Antibody Fv design against a PadR family transcriptional regulator

The starting design was an antibody Fv set against a PadR family transcriptional regulator from an Acidobacteriota bacterium. Every structure and binding effect described here was computed rather than measured. Residues are numbered sequentially along each chain, not by an antibody scheme; binder residues are marked heavy or light, and all others are the target's.

Target: MTEPYLGEFEQTVLLAILRVGDDAYAIPILDQIHEHTGRRVARGALYTALDRLEAKGCLRSRVGEPLAERGGRARRYYTVTPGALRALKQARASLLRLWRGLEARLDSKS

Starting design: VH: EVQLVESGGGLMRPGGSLKLSCAASGFTFSKWYMSWVRQTPEKRLEWVAYINDKGDEIYYADTEKGRFTISRDNAKNTLYLQLSSLKIEDTAMYYCVRVRPYSGTLAYWGQGTSVTVSS VL: DIKMTQSPSSMYASLGERVTFTCKASQDVDHSLSWFQQRPGKSPKTLIYRANLKLDGVPSRFSGSGSGQDYSLTISSLEYEDMGVYFCLQNDKLPPTFGGGTKLELK

This is the structural model for those sequences.
């Protein structure tokens, strides 16, 4: 079986969505990325990644209910798909295999 | 672990000045927004000021405009609040607060330092 | 300034009960609503942000809900350690403003 390829930032976005949990949308996703990676990501860059991930079948989105309410806007919420979870697990496993035997060298006191 | 330790509070007369400090540890201080919030003797919480990670975007409550100055020294991992022209109503516990930059969430609160202004 | 109203100012509940706090804003604050707990003698601790999202380490019995001007914090089953004062805060518009708090006491 072939899982979709996930770039480094795409993996970061998916993991941030998982950390937010239910009702993930742009603001808390950006907070999670910043808190855990220190990166200040522009909203536009996030929306581009979200669109690409949804097009790849890695995310599902829904428009916020019951929010016919305001003059503002419906908020778009994102959920990581089972396929994306499998791709994340596979990416992690591959990197861990490459790390194997290198820990001492990369943790070196050099 | 994450720690915010405020200091510099004390007893002052009206018109006096005082500089509060907040020593931060356990996180990369220079990447976080920060705020001061105070709690009056009546237990009301009042936002005082906040400052972004670089120190170049600053906001104050209207009641403190012109009297208080928020600043930070990222090399020393320290947040400051300079209080000037103190009034009796500035009596409060002053908290240093770590702020999430996107949501503006007041995410972690220090222990507070007490400021009392009385004649 | 946006006025945040919390009522009642105090309430009593028994261990194991479901407790709901309310917070009303004078205008729509677009989910920019946080909840804080202050235990006796302690500094405030943030529980909920963006109306319904929990901070790390916040017990599962806490949940937030609401939209527009009306927001709620619920404790599904009250525990002894939950005694204290609960505050809401809006940060949709400057200045951020707090509610007056609701004190929760054991029956």
């Amino acid at each position: 079986m072939t899982e979709p390829y996930l770039g480094e930032f795409e993996q970061t976005v998916l993991l941030a969505i998982l950390r937010v949990g239910d009702d993930a949308y742009a603001i808390p996703i950006l907070d999670q990325i910043h808190e855990h990676t220190g990166r200040r990501v522009a909203r536009g860059a996030l929306y581009t990644a979200l669109d690409r991930l949804e097009a790849k079948g890695c995310l599902r989105s829904r428009v916020g209910e019951p929010l016919a309410e305001r003059g503002g806007r419906a908020r778009r919420y994102y959920t990581v798909t089972p396929g994306a979870l499998r791709a994340l697990k596979q990416a992690r496993a591959s990197l861990l295999r490459l790390w194997r035997g290198l820990e001492a060298r990369l943790d070196s006191k050099s | 672990e994450v720690q915010l330790v405020e200091s510099g509070g004390g007893l002052m007369r009206p018109g006096g000045s005082l500089k509060l400090s907040c020593a931060a540890s356990g996180f990369t201080f220079s990447k976080w927004y920060m705020s001061w919030v105070r709690q009056t003797p009546e237990k009301r919480l009042e936002w005082v000021a906040y400052i972004n990670d670089k120190g170049d975007e600053i906001y104050y409550a209207d009641t403190e405009k012109g009297r208080f100055t928020i600043s930070r020294d990222n090399a020393k991992n320290t947040l400051y609040l300079q209080l000037s022209s103190l009034k009796i109503e500035d009596t409060a516990m002053y908290y240093c607060v770590r702020v999430r930059p996107y949501s503006g969430t007041l995410a972690y609160w220090g222990q507070g330092t007490s400021v009392t202004v009385s004649s | 300034d946006i006025k945040m109203t919390q009522s009642p100012s105090s309430m009593y509940a028994s261990l194991g009960e479901r407790v709901t706090f309310t917070c009303k804003a004078s205008q729509d604050v677009d989910h920019s609503l946080s909840w804080f707990q202050q235990r006796p003698g302690k500094s405030p601790k943030t529980l909920i942000y963006r109306a319904n999202l929990k901070l790390d380490g916040v017990p599962s019995r806490f949940s937030g809900s609401g939209s527009g001007q009306d927001y709620s914090l619920t404790i599904s089953s009250l525990e002894y350690e939950d005694m204290g004062v609960y505050f809401c805060l809006q940060n949709d518009k400057l200045p951020p403003t707090f509610g007056g708090g609701t004190k929760l006491e054991l029956k």

The heavy chain's CDR-H3 lay along the target helix carrying L30, D31, H34 and E35, while heavy Y33 and heavy D53 held R40 in the following loop. The light chain covered V20, D23, Y25 and P28, with salt bridges from light D56 to R19 and light D30 to R75.

Trial 1 made heavy R100Y and light L53F, and the predicted effect on target engagement was an improvement over the start. In CDR-H3, the arginine had packed on D31 and formed a salt bridge with E35; the tyrosine packed on both and hydrogen-bonded to E35. In CDR-L2, the leucine had covered V20 and P28, and the broader phenylalanine also reached D23 and Y25. Light Y49 gained a hydrogen bond to Q32, while light N52 lost one to D23. Wider packing probably helped, though neither change was isolated. This design became the current lead.

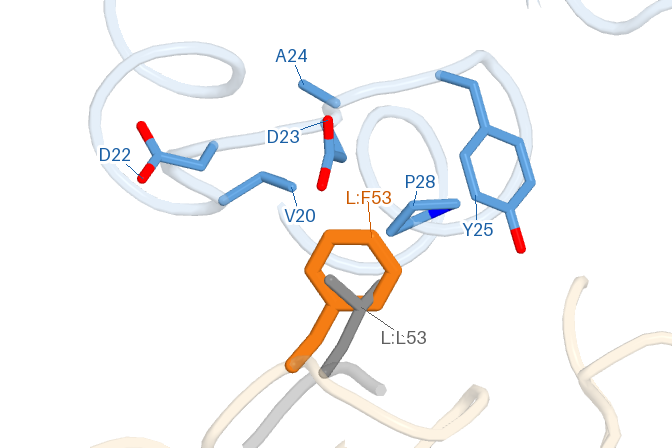
Light L53F beside V20, D23, Y25 and P28, with the old side chain gray, the new one orange and target residues blue. The close-ups each come from a single predicted structure, whose polar contacts are dashed; the description keeps to bonds found in a majority of the models.

Trial 2, heavy Y102W with light D92N/K93R, was expected to weaken binding. Heavy Y102, in CDR-H3, had packed on L30 and D31, bonded to D31 through its backbone and hydrogen-bonded to the backbone of V41. Tryptophan, which has no hydroxyl, kept all but the V41 bond, a plausible cause of the decline. In CDR-L3, light D92N removed a negative charge near E69, and light 93 made no lasting contact as either residue.

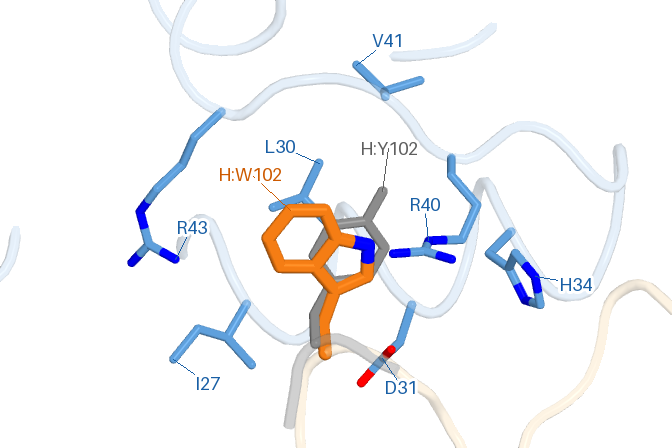
Heavy Y102W near L30, D31 and V41.

The bottom line on trial 3, heavy W32F, was improved predicted binding. The CDR-H1 tryptophan had rested on H34 and E35, whereas phenylalanine rested on H34 alone. Heavy Y100 lost its hydrogen bond to E35, and light D56 no longer sat close to that like charge. Reduced repulsion or an easier fit may have helped, but the contacts gave no clear explanation. The change was carried forward.

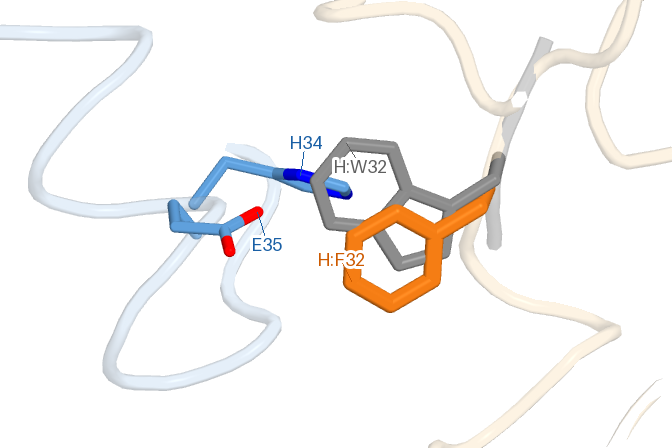
Heavy W32F beside H34 and E35.

When trial 4 introduced heavy Y100R and light H31R into the current lead, modelled binding declined sharply. Arginine at heavy 100 restored the E35 salt bridge but gave up packing on that residue. Light 31, in CDR-L1, went from grazing R75 to grazing Y77. The bond from light Y49 to Q32 and the packing of light R50 on I27 both disappeared. Together with trial 1, this suggested that a ring suited heavy 100 better than a complementary charge, although the added positive charge near R75 may also have hurt.

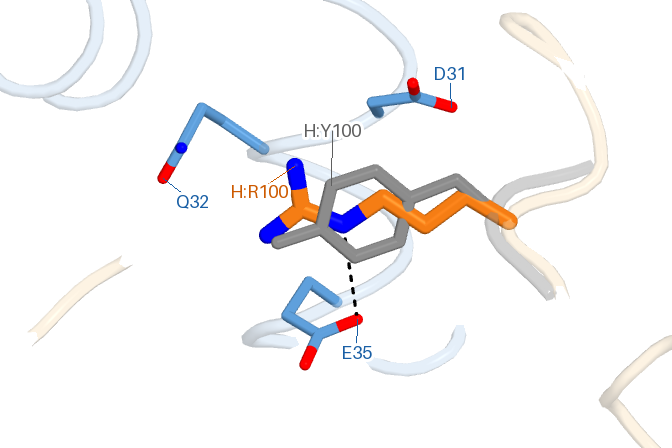
Heavy Y100R near D31, Q32 and E35.

Trial 5 combined heavy Y33G/P101A with light N52K, and computed engagement improved on the current lead. Glycine in CDR-H1 surrendered the tyrosine's packing and hydrogen bond with R40. Alanine in CDR-H3 kept the proline's packing on H34 and added a backbone hydrogen bond to D31, which fits the fact that proline has no amide hydrogen to donate. In CDR-L2, asparagine had only brushed D23, while lysine packed against it and formed a salt bridge. These gains apparently outweighed the loss at R40, and all three changes entered the lead together.

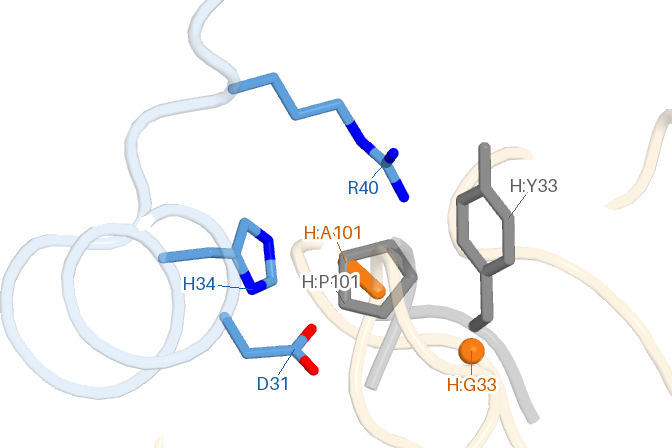
Heavy P101A and heavy Y33G with D31, H34 and R40.

Trial 6, heavy V99G, was expected to weaken binding greatly. Neither residue made a stable target contact, and the only difference elsewhere was a new hydrogen bond from heavy K31 to the backbone of G38, so contacts did not explain the result. Valine may brace the base of CDR-H3, where glycine would leave a gap and loosen the backbone.

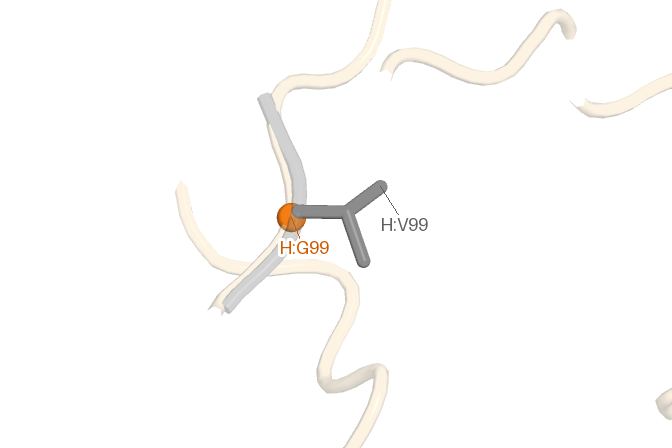
Heavy V99G, with no target residue close enough to be drawn.

For trial 7, heavy F32I/S103Y/Y108L, the bottom line was far poorer predicted binding. The variant could not be placed reliably on the target, so its contacts were unknown. The changes removed the ring on H34, a tyrosine at the fringe of E35, and a CDR-H3 serine that had bonded to D31 through both backbone and side chain. Tyrosine may have been too bulky for the serine's place, but any of the three could have contributed.

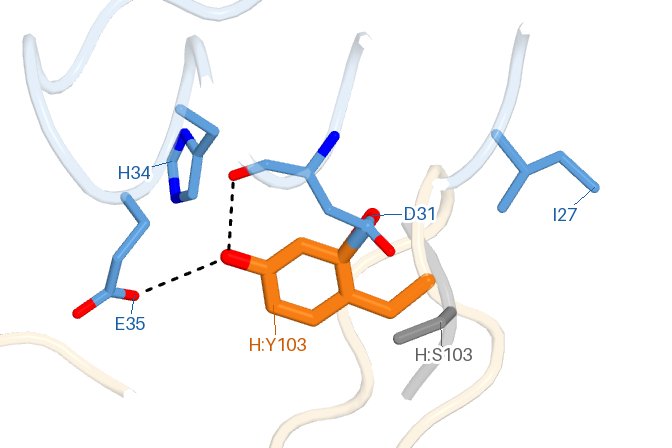
Heavy S103Y near I27, D31, H34 and E35.

When heavy Y100P/Y108F entered the current lead in trial 8, predicted binding declined. Proline scarcely reached D31 and E35, where tyrosine had packed, and the bonds from heavy A101 to D31 and light Y49 to Q32 were lost. Heavy 108 only skimmed E35 with either ring, making the shorter, more constrained proline the likelier cause.

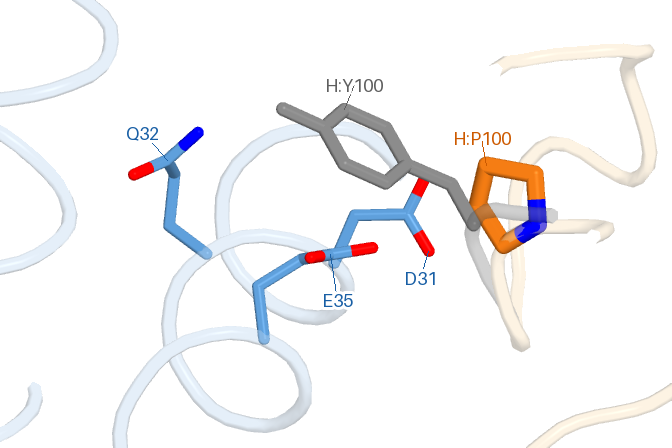
Heavy Y100P near D31, Q32 and E35.

Trial 9 made light F53K alone, and modelled engagement fell below that of the current lead. Lysine traded all the packing on V20, D23, Y25 and P28 for a hydrogen bond to the backbone of R19. Light Y49 also came off P28, light R50 came off I27, and light H31 lost a hydrogen bond to R75. This largely nonpolar patch seemed to need a broad hydrophobic face, which may also have steadied the surrounding light-chain contacts.

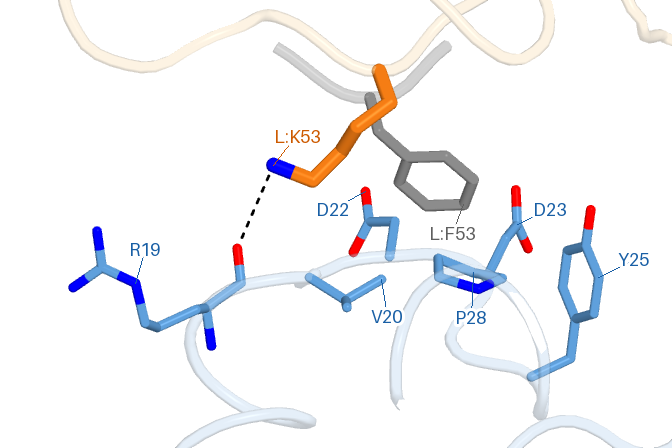
Light F53K among R19, V20, D23, Y25 and P28.

Trial 10, heavy Y102L/S103G with light D56W, was expected to weaken binding severely. No dependable arrangement of the complex emerged. The changes removed the hydroxyls that had reached V41 and D31, along with the CDR-L2 carboxylate paired with R19. Losing these polar anchors together was a plausible cause, though their shares could not be separated.

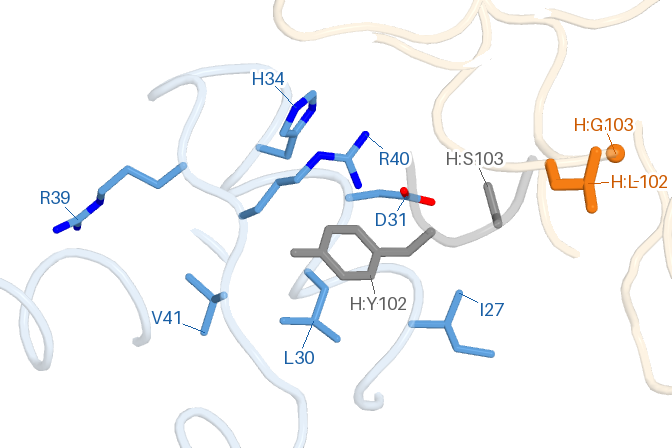
Heavy Y102L/S103G, laid onto the earlier design's pose, near L30, D31 and V41.

The bottom line on trial 11, heavy D53E/S103V, was much poorer computed binding. Glutamate in CDR-H2 preserved the salt bridge with R40. Valine kept the backbone bond to D31 but replaced the serine's side-chain hydrogen bond with packing, and light H31 lost its bond to R75. Pressing a nonpolar group against a carboxylate that had had a polar partner was probably costly, although the longer acid was not tested alone.

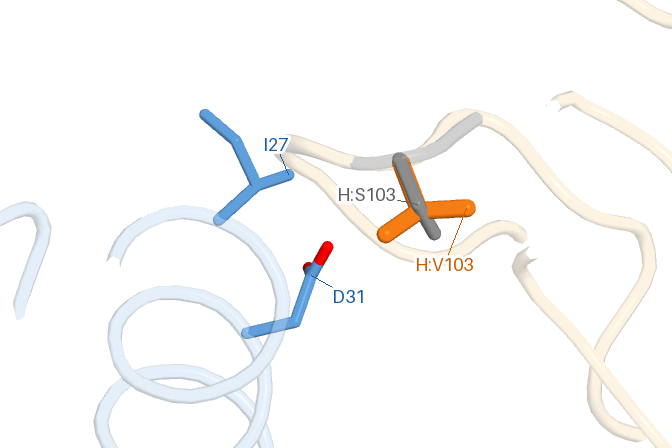
Heavy S103V beside I27 and D31.

When trial 12 put heavy Y100I/Y102H into the current lead, predicted binding dropped steeply. Isoleucine still packed on D31 and E35. Histidine kept L30 and the backbone bond to D31, but lost the D31 packing and the V41 bond. Between them, heavy A101 lost its hold on both D31 and H34, while light Y49 gained packing on D31. The smaller side chains appeared to seat the loop less well on the helix.

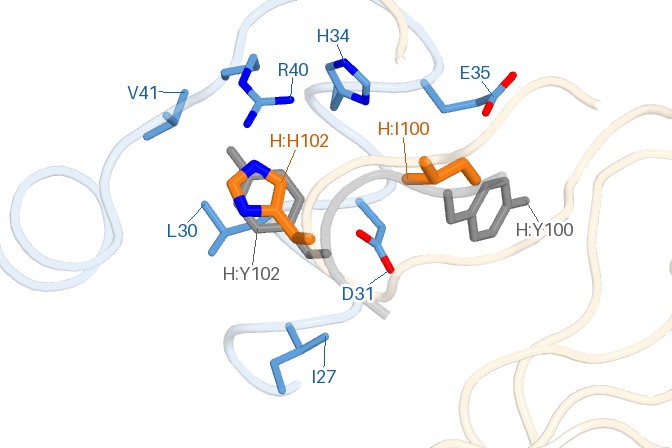
Heavy Y100I/Y102H with L30, D31, H34, E35 and V41.

Trial 13 joined heavy D53E/Y102G with light H31Y, and modelled engagement was far below that of the current lead. Glutamate again kept the R40 salt bridge. Glycine retained only the backbone bond to D31, leaving L30 and V41 without their tyrosine partner. Light 31 exchanged its hydrogen bond to R75 for packing, heavy A101 lost its D31 bond, and light Y49 picked up packing on D31. The missing ring was the most obvious suspect, though heavy D53E was shared with trial 11 and could not be cleared.

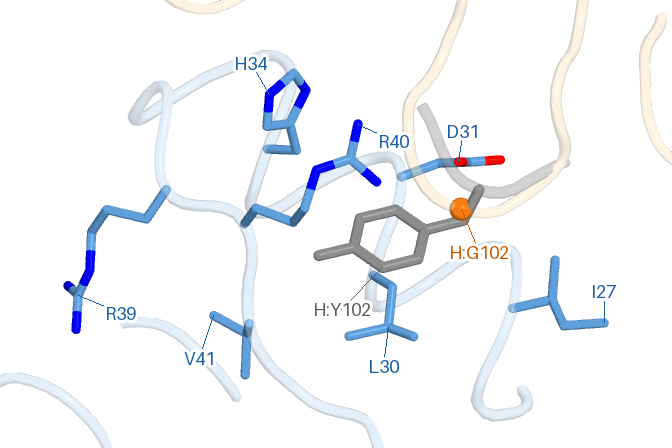
Heavy Y102G near L30, D31 and V41.

Trial 14, heavy Y102W with light D56W, was expected to weaken binding. As in trial 2, tryptophan at heavy 102 kept its contacts with L30 and D31 but missed V41. The light-chain tryptophan made only glancing contact with R19, where aspartate had formed a salt bridge. At both sites, added bulk apparently failed to replace a specific polar interaction.

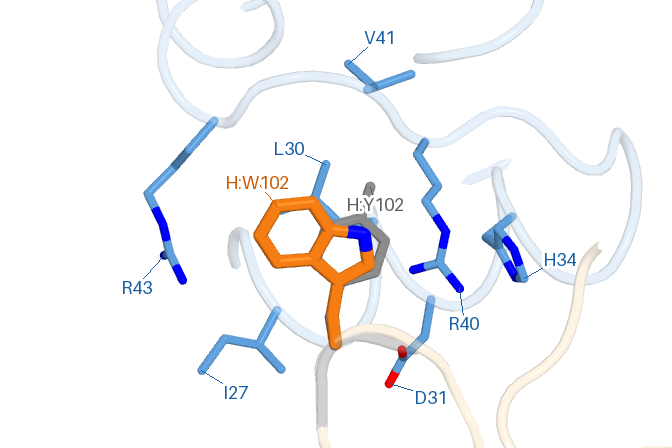
Heavy Y102W among L30, D31, H34 and V41.

The bottom line on trial 15, heavy Y100F, was that predicted binding was essentially unaffected. Phenylalanine packed on D31 and E35 just as tyrosine had. The hydroxyl, whose bond to E35 had gone in trial 3, therefore seemed dispensable. The current lead kept its tyrosine.

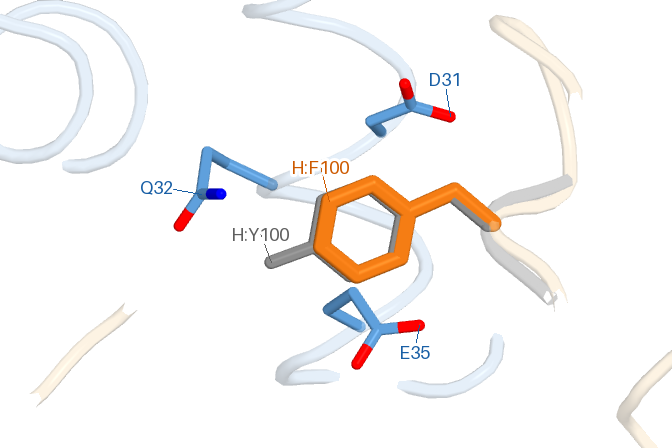
Heavy Y100F beside D31, Q32 and E35.

When heavy F32Y/Y100W was introduced in trial 16, computed binding declined. Tyrosine at heavy 32 kept the packing on H34 and added a hydrogen bond to the backbone of E35. Tryptophan at heavy 100 kept the packing on D31 and E35 and also hydrogen-bonded to E35. These added bonds did not account for the result; the larger side chains may have crowded the helix or buried polar groups at a net cost.

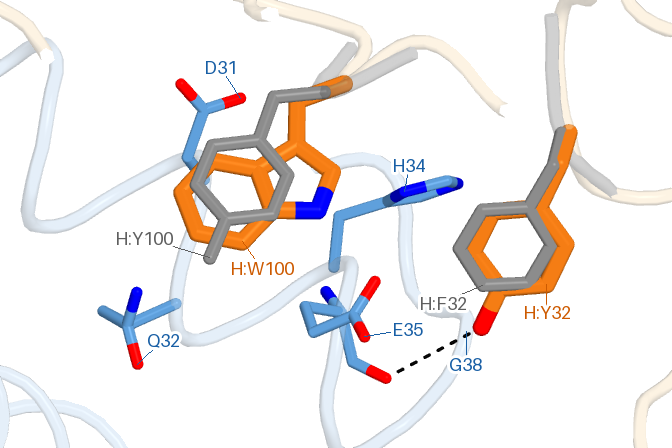
Heavy F32Y/Y100W around D31, H34 and E35.

The best design overall was the lead from trial 5, carrying heavy W32F/Y33G/R100Y/P101A and light N52K/L53F. Its interface was modelled with confidence, and it was predicted to bind far better than the start.

Final design: VH: EVQLVESGGGLMRPGGSLKLSCAASGFTFSKFGMSWVRQTPEKRLEWVAYINDKGDEIYYADTEKGRFTISRDNAKNTLYLQLSSLKIEDTAMYYCVRVYAYSGTLAYWGQGTSVTVSS VL: DIKMTQSPSSMYASLGERVTFTCKASQDVDHSLSWFQQRPGKSPKTLIYRAKFKLDGVPSRFSGSGSGQDYSLTISSLEYEDMGVYFCLQNDKLPPTFGGGTKLELK

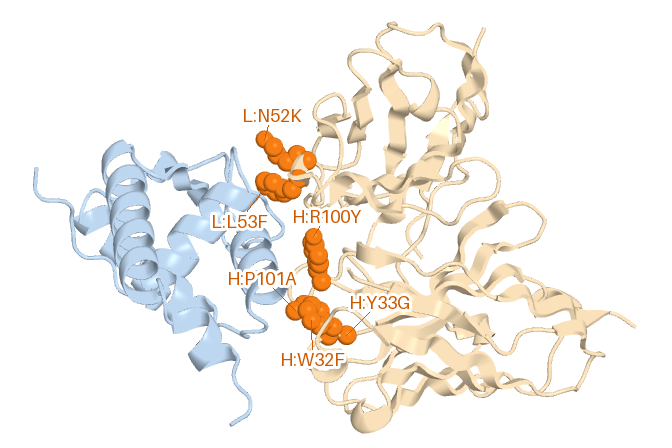
The final complex, with the target pale blue, the binder pale orange and side chains that differ from the start shown as orange spheres.

The predictions favored a binder centered on the helix from L30 to E35, with D31 held by the backbone of heavy 101 to 103 and by serine at heavy 103. They favored tyrosine at heavy 102 to cover L30 and reach V41, tyrosine or phenylalanine at heavy 100, alanine at heavy 101, and phenylalanine at heavy 32 against H34. Valine at heavy 99 mattered without a steady target contact. On the light chain, they favored phenylalanine at light 53 over V20, Y25 and P28, flanked by lysine at light 52 for D23 and aspartate at light 56 for R19. Aspartate at heavy 53 remained paired with R40.

The predictions argued against glycine at heavy 99 and lysine at light 53, each tested alone. From combined changes, they also argued against replacing heavy Y102 or heavy S103, and against arginine, proline, isoleucine or tryptophan at heavy 100. Around E35, well-fitted rings were favored over extra hydrogen bonds or a complementary charge at heavy 100.